# Mutating a minibinder against MGME1

The surface considered here lies on the mitochondrial exonuclease MGME1 (UniProt Q9BQP7), where helices, strands and loops present a mix of aromatic, aliphatic and polar side chains.

Target sequence: VPQNWFPIFNPERSDKPNASDPSVPLKIPLQRNVIPSVTRVLQQTMTKQQVFLLERWKQRMILELGEDGFKEYTSNVFLQGKRFHEALESILSPQETLKERDENLLKSGYIESVQHILKDVSGVRALESAVQHETLNYIGLLDCVAEYQGKLCVIDWKTSEKPKPFIQSTFDNPLQVVAYMGAMNHDTNYSFQVQCGLIVVAYKDGSPAHPHFMDAELCSQYWTKWLLRLEEYTEKKKNQ

Starting 86-residue minibinder: SPLEELLKEIEYLLKAVEWLLKYAEELYKRGDPELALYLARMALDFAEEAARLAEETGNPELIRRAKELIERAKELIEEIERALKK

Predicted starting complex, target first:
């Protein structure tokens, strides 16, 4: 049980955005800060087992590809992920500047993979937008807030080339979503809250993406785990 | 010693597999079979690696534990795959 428990939801906020909200999704800029990001907290609190599995995976990849081949592979994975998020932001933006969209960016296997998910996404409220939890002192950059099948969600888009992604991303995806959600729900830049999450895993070969819906109860359970990770991070930093 | 390091590596792998399977079972029970299947397949891969390493040691207890986890992972994968085909 975390010593510094804090609620994920804000009872003073509506879960229904104002009907008069602007038609342009929020994009709060990420500001340089001394407080930790969600991803840094998660990376710095990996268990010894997670670190060991990651190192074994790296060693196997280096054996197969060589050291230079592994570096090239990881650089390409990172670049493909960045391009995927850029394409999704462009697709989900309602602005008339869509003519600047690169058609080659839109023809990736990852974009094909999510098409059936995107048909169920509407009411986009935020894209690539910063969140800050002023009380718990952490920041993040969420991918998307939108309705999925009628439920307002924090949506997180993930890429996977194969069924064996990095162990870190597998275990921590729900924690990342709820950390963003909790920060958004208590961030003064936002006037509404979100109680559901969605993790979408897209595939390089265009195979149908897998959505993982998280209702409010599941989000609350993962929120407790996130608070423990944040507590562990804070304690580790004090002992340095 | 190189043998002591290998034994430690195997023990860490076995514990990680147990952890992965526990979470996969929990996710499956909660109605997220796609993520559960993904974790179960990862667990199987690591259990098979642990078994290969354990064979190098000749340690019958480590070999037994690794093979038990392989079977547990395979059973979970089959159960989830059957559920997903419905």
């Amino acid at each position: 049980v975390p010593q510094n428990w804090f609620p994920i939801f804000n009872p003073e906020r509506s879960d229904k955005p104002n009907a008069s909200d602007p038609s342009v999704p929020l994009k709060i800029p990420l500001q340089r800060n001394v407080i930790p990001s969600v991803t840094r907290v998660l990376q710095q609190t990996m268990t010894k087992q997670q670190v060991f599995l990651l190192e074994r995976w790296k060693q196997r990849m280096i054996l197969e590809l060589g050291e230079d081949g592994f570096k090239e592979y990881t650089s390409n994975v990172f670049l493909q992920g960045k391009r995927f998020h850029e394409a999704l932001e462009s697709i989900l933006s309602p602005q008339e500047t869509l003519k600047e969209r690169d058609e080659n960016l839109l023809k990736s296997g990852y974009i094909e993979s999510v098409q059936h998910i995107l048909k169920d996404v509407s009411g986009v409220r935020a894209l690539e937008s910063a969140v800050q939890h002023e009380t718990l002192n952490y920041i993040g950059l969420l991918d998307c807030v939108a309705e999925y099948q009628g439920k307002l969600c924090v949506i997180d888009w993930k890429t996977s080339e194969k069924p064996k992604p990095f162990i870190q991303s597998t275990f921590d995806n729900p924690l990342q979503v709820v950390a963003y959600m909790g920060a958004m729900n208590h961030d003064t830049n936002y006037s509404f809250q979100v109680q559901c999450g969605l993790i979408v895993v897209a595939y390089k070969d265009g195979s149908p993406a897998h959505p993982h819906f998280m209702d409010a109860e599941l989000c609350s359970q993962y929120w407790t785990k996130w608070l423990l990770r944040l507590e562990e991070y804070t304690e580790k930093k004090k002992n340095q | 010693s190189p043998l002591e390091e290998l034994l430690k590596e195997i023990e860490y792998l076995l514990k990680a597999v147990e952890w992965l399977l526990k979470y996969a079972e929990e996710l499956y029970k909660r109605g997220d079979p796609e993520l559960a299947l993904y974790l179960a397949r990862m667990a199987l891969d690591f259990a098979e690696e642990a078994a290969r390493l354990a064979e190098e040691t000749g340690n019958p207890e480590l070999i037994r534990r690794a093979k038990e986890l392989i079977e547990r992972a395979k059973e979970l994968i089959e159960e989830i795959e059957r559920a997903l085909k419905k």

None of these binders was made or assayed, so every structure and outcome is a prediction. Each variant was built on the running best, initially the starting design, and all mutations were in the binder.

## Y23L and R30K

Both mutations lay in helix 1, whose contacts were unknown because the starting design had no reliable placement on the target. The variant ranked just as poorly, remained unplaced and was dropped.

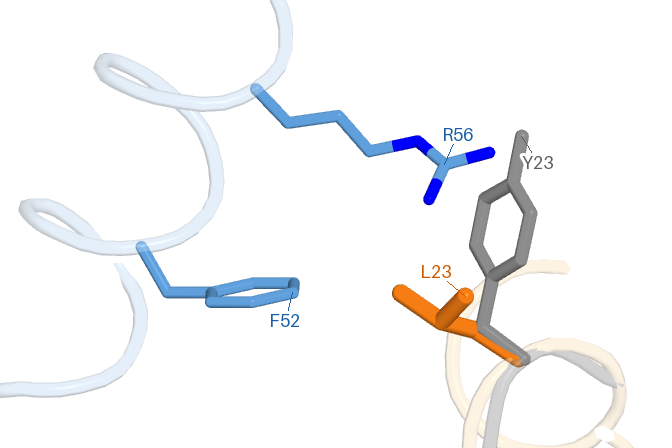
Y23L near target Phe52 and Arg56, with the old binder overlaid on the new pose (old side chain gray, new orange, target residues blue). Only one of the repeated predictions is pictured each time, with dashes for its possible hydrogen bonds; only those that persist from model to model count as bonds in the text.

## Y38A

This mutation removed the ring of binder Tyr38 in helix 2, which had no assignable partner. Predicted binding was unchanged. The placement stayed uncertain, and the starting design remained the running best.

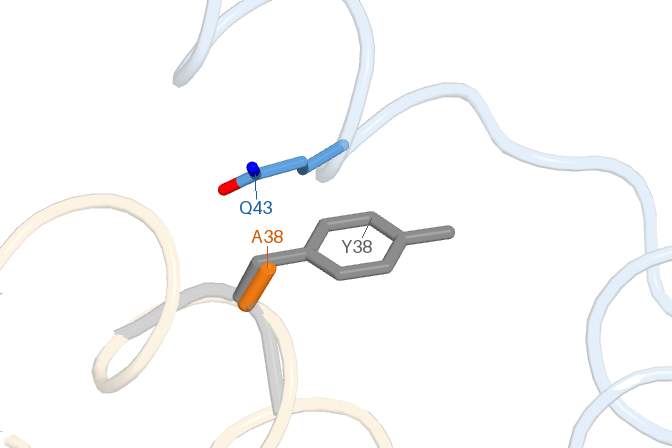
Y38A near target Gln43, with the old binder overlaid on the new pose.

## Y12D

Aspartate replaced binder Tyr12 in helix 1, again without known contacts. The variant ranked no higher and was set aside, offering no trustworthy interface to interpret.

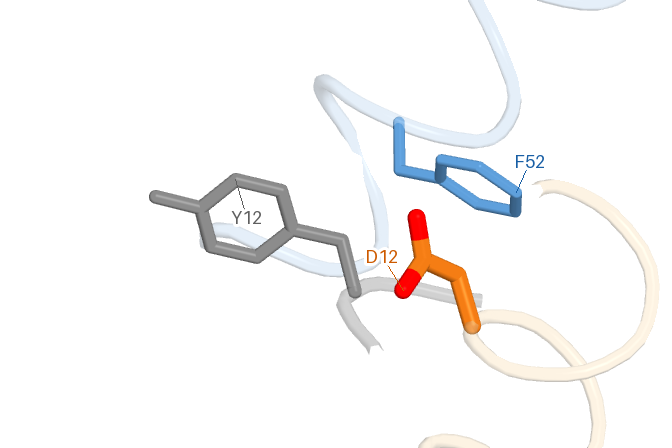
Y12D with target Phe52.

## E34W and L35Y

Binder Glu34 and Leu35, early in helix 2 and without defined partners, both became aromatic. Predicted binding was greatly improved, making this the running best.

The binder now had a credible pose. Its Trp34 lay against target Val201, His210 and His212 and hydrogen-bonded to His210. Its Tyr35 rested on target Phe171 and Pro174 and hydrogen-bonded to the backbone of Phe171, Asp172 and Asn173. Large rings bearing polar groups probably anchored the helix by combining burial with directional bonds, though neither mutation was tried alone.

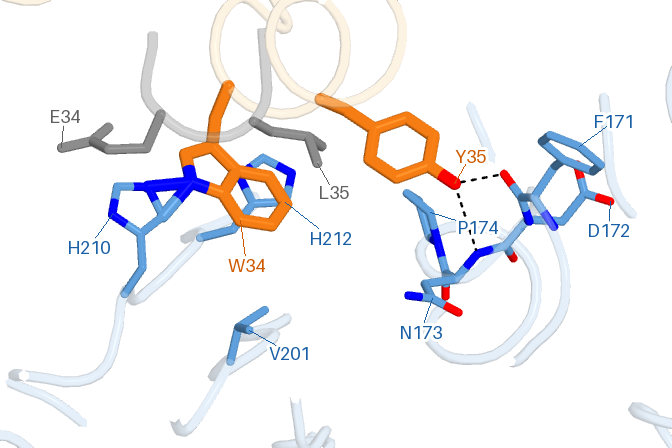
E34W and L35Y with target Phe171, Pro174, Val201, His210 and His212.

## E9Q, W19N, L20Y and D45W

In helix 1, binder Glu9 formed a salt bridge with target Arg56, Trp19 touched target Gln49 and Gln50, and Leu20 met target Leu53. In helix 2, Asp45 paired with target Arg60. Replacing all four was predicted to impair binding, and none of the changes was kept.

Binder Gln9, Asn19 and Tyr20 hydrogen-bonded to target Arg56, Gln49 and Gln50, respectively, while Trp45 leaned on target Trp57, Arg60 and Pro165. These contacts may not have repaid the loss of charge pairing with the arginines.

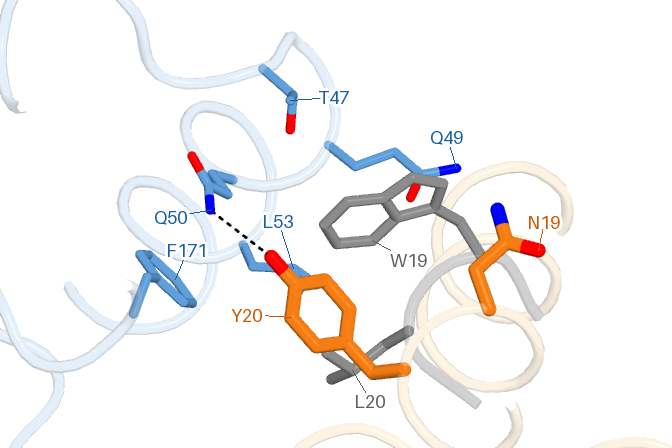
W19N and L20Y with target Gln49, Gln50, Leu53 and Phe171.

## W19S, R30Y, F46M and E49Q

Binder Trp19 lay on target Gln49 and Gln50, and Arg30 sat near the similarly charged target Lys225. In helix 2, Phe46 covered target Leu53, Arg56 and Arg60, and Glu49 formed salt bridges with both arginines. The variant ranked lower and was discarded.

The binder shifted, and all four new side chains only grazed the target. Losing aromatic bulk and an acid together plausibly loosened the interface, but no single mutation could be blamed.

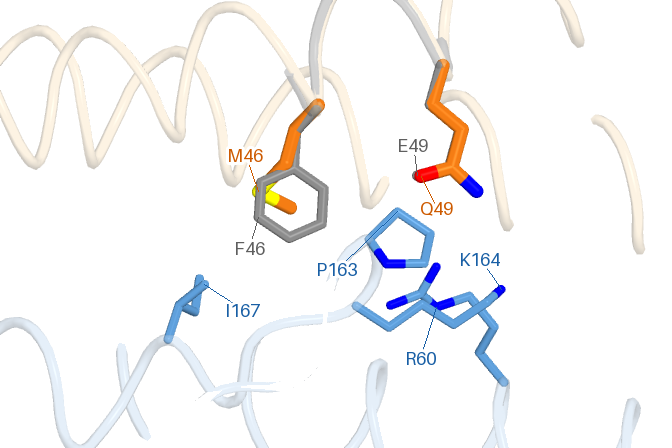
F46M and E49Q near target Arg60, Pro163, Lys164 and Ile167, with the old binder overlaid on the new pose.

## Y12D, A16S, Y23E, R30K and Y38L

Binder Tyr12 touched target Phe52, and Ala16 met target Gln49 and Leu53. Binder Tyr23 and Tyr38 merely brushed target Asp172 and Phe166, respectively, while Arg30 faced target Lys225. Together the mutations were predicted to improve binding, and all five were carried forward.

Asp12 stayed against target Phe52, and Ser16 contacted target Phe52 and Leu53. Glu23 had no lasting partner, Lys30 kept the charge conflict, and Leu38 skimmed target Thr170. These contacts did not readily explain the gain. Y12D and R30K had both appeared earlier without benefit, but in a binder lacking a settled pose.

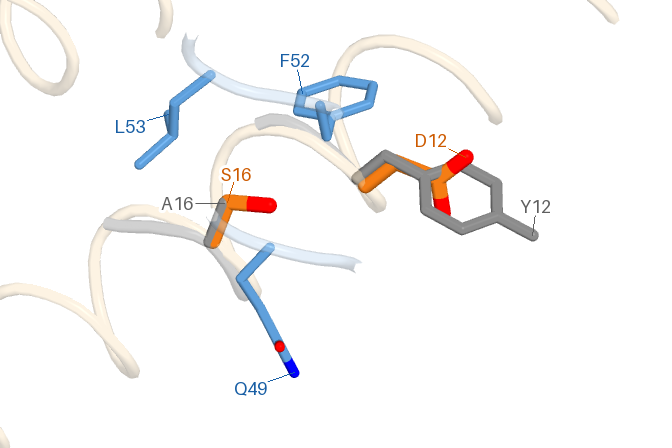
Y12D and A16S with target Gln49, Phe52 and Leu53.

## Y35F and L38F

In the running best, Tyr35 hydrogen-bonded to target Asn173 and lay against Pro174 and His212, while binder Leu38 hardly reached target Thr170. With phenylalanine at both positions, predicted binding was reduced, so neither was retained.

Phe35 touched target Phe171 and Pro174 but lacked the hydroxyl needed for hydrogen bonding. Phe38 only grazed target Phe166 and Ser169. Either the lost bond or the larger residue at 38 could have been responsible.

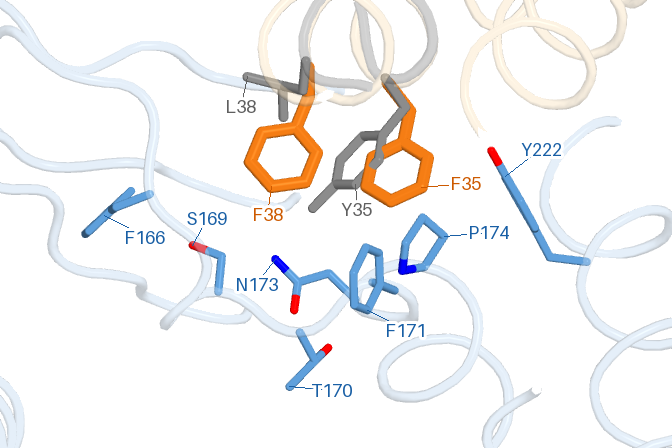
Y35F and L38F with target Phe166, Ser169, Phe171, Asn173 and Pro174.

## E23M and L38F

Binder Glu23 had no steady contact, and Leu38 only a marginal one with target Thr170. This variant ranked far lower and was rejected.

It could no longer be placed reliably, so contacts offered no explanation. Even residues that scarcely touched the target apparently mattered to the prediction.

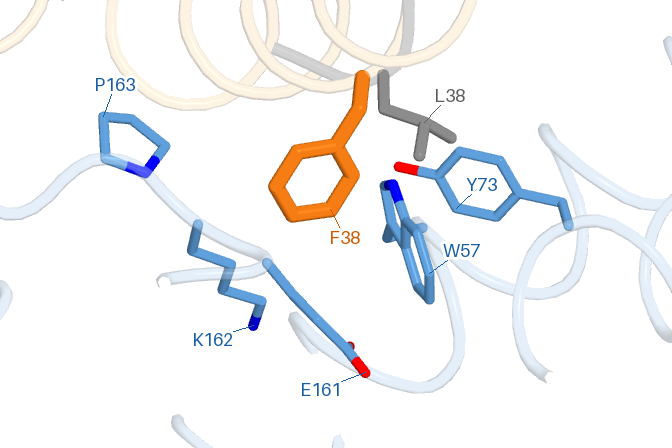
L38F near target Trp57, Tyr73 and Pro163, with the old binder overlaid on the new pose.

## L27F and L38F

Binder Leu27, late in helix 1, rested on target Tyr222, and Leu38 lay at the edge of target Thr170. Predicted binding was probably reduced, and the running best stood.

Phe27 reached target Lys225 as well as Tyr222, while Phe38 remained marginal. The contacts showed no clear cause for a loss.

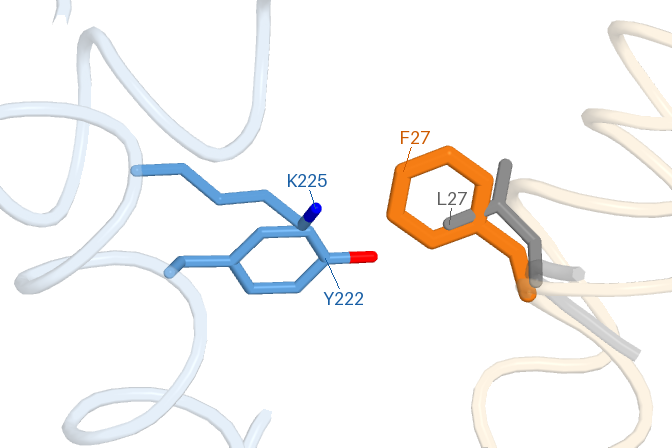
L27F with target Tyr222 and Lys225.

## E9D and L38F

Binder Glu9, paired with target Arg56, was shortened, and Leu38, beside target Thr170, was enlarged. The combination ranked lower and was not kept.

Asp9 preserved the salt bridge, and Phe38 settled against target Pro165 and Thr170, but binder Phe46 lost contact with target Arg60. Every variant containing L38F had ranked lower or probably lower, suggesting that the ring fitted poorly, although it was never tried alone.

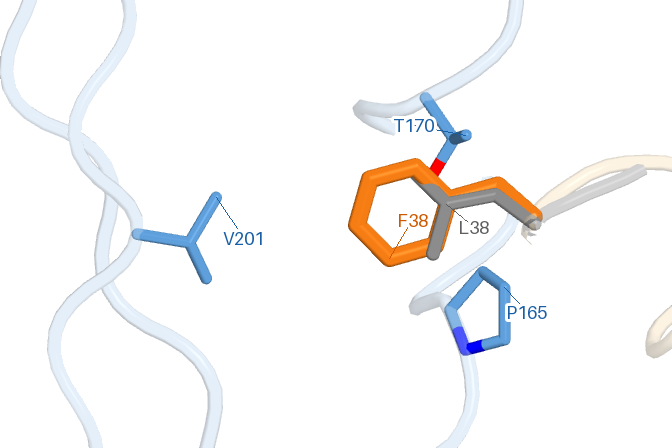
L38F with target Pro165, Thr170 and Val201.

## K30M and E49D

Binder Lys30 sat close to the positive charge of target Lys225, and Glu49 bridged target Arg56 and Arg60. This pair of mutations was predicted to improve binding greatly, giving a new running best.

Met30 nestled against target Gln221, Tyr222 and Lys225, and binder Glu26 gained a salt bridge to that lysine. Asp49 still paired with both arginines. Exchanging repulsion for nonpolar packing was a plausible cause, though the shorter acid may also have contributed.

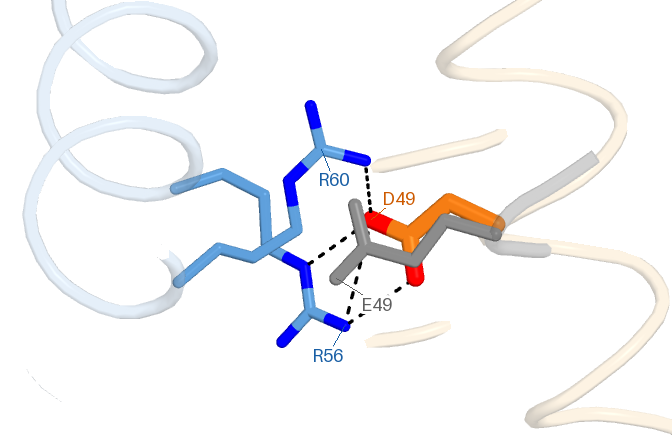
E49D with target Arg56 and Arg60.

## L38M

Binder Leu38 now lightly touched target Pro165. Methionine left predicted binding about the same, so leucine stayed.

Met38 lay against target Thr170. Elsewhere, binder Leu20 gained contact with target Ile167 while Trp19 lost target Phe171, changes that may have cancelled out.

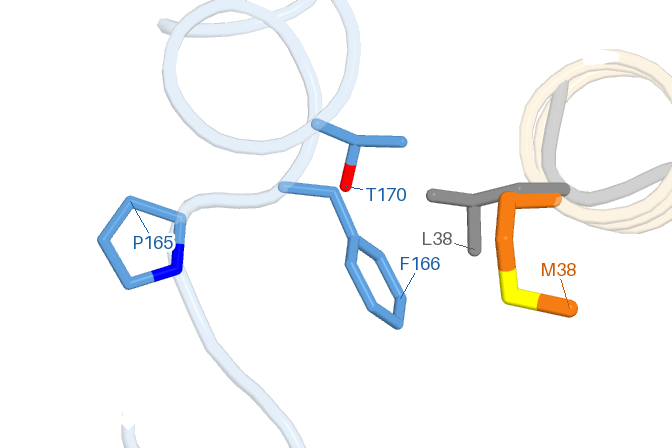
L38M with target Pro165, Phe166 and Thr170.

## M42E

Binder Met42, in the middle of helix 2, made glancing contact with target Phe166. Predicted binding was reduced with glutamate, which was not adopted.

Glu42 pressed more closely on Phe166, and binder Asp49 lost its packing against target Arg60. Placing a carboxylate against a nonpolar ring probably cost hydration without supplying a charged partner.

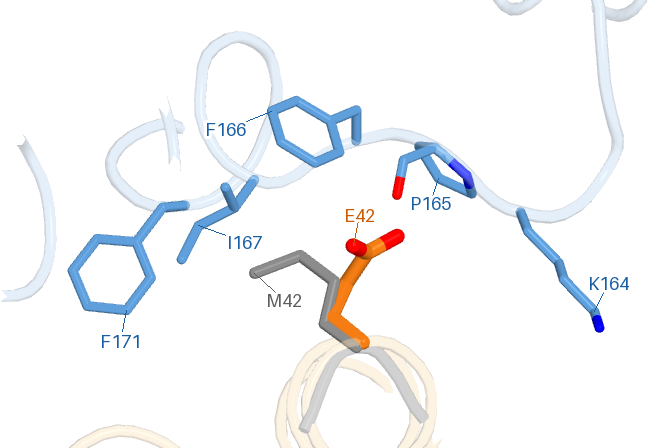
M42E with target Lys164, Pro165, Phe166, Ile167 and Phe171.

## The resulting design

The best design overall carried Y12D, A16S, Y23E, R30M, E34W, L35Y, Y38L and E49D. It ranked far higher than the start and had a confidently modelled interface.

Final sequence: SPLEELLKEIEDLLKSVEWLLKEAEELYKMGDPWYALLLARMALDFAEDAARLAEETGNPELIRRAKELIERAKELIEEIERALKK

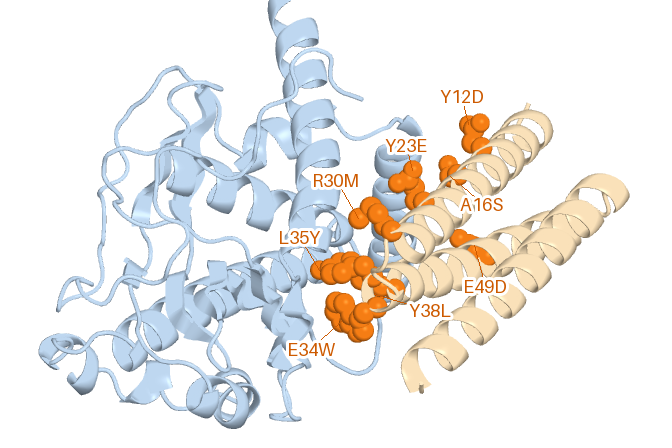
The final complex, with the target pale blue, the binder pale orange and side chains differing from the start as orange spheres.

## What the predictions favored

The predictions favored hydrogen-bonding aromatics at binder positions 34 and 35, facing target His210, His212 and Pro174, although Tyr35 showed only packing in the final model. Binder Trp19, Leu20 and Phe46 supplied nonpolar bulk around target Leu53, as did Leu27 and Met30 around target Tyr222. Acids at binder positions 9, 45 and 49 matched target Arg56 and Arg60, and one at 26 matched target Lys225.

The predictions disfavored glutamate at binder position 42. Less certainly, because the mutations came in groups, they argued against phenylalanine at 38, a positive charge at 30, and neutralizing the acids that faced the target's arginines.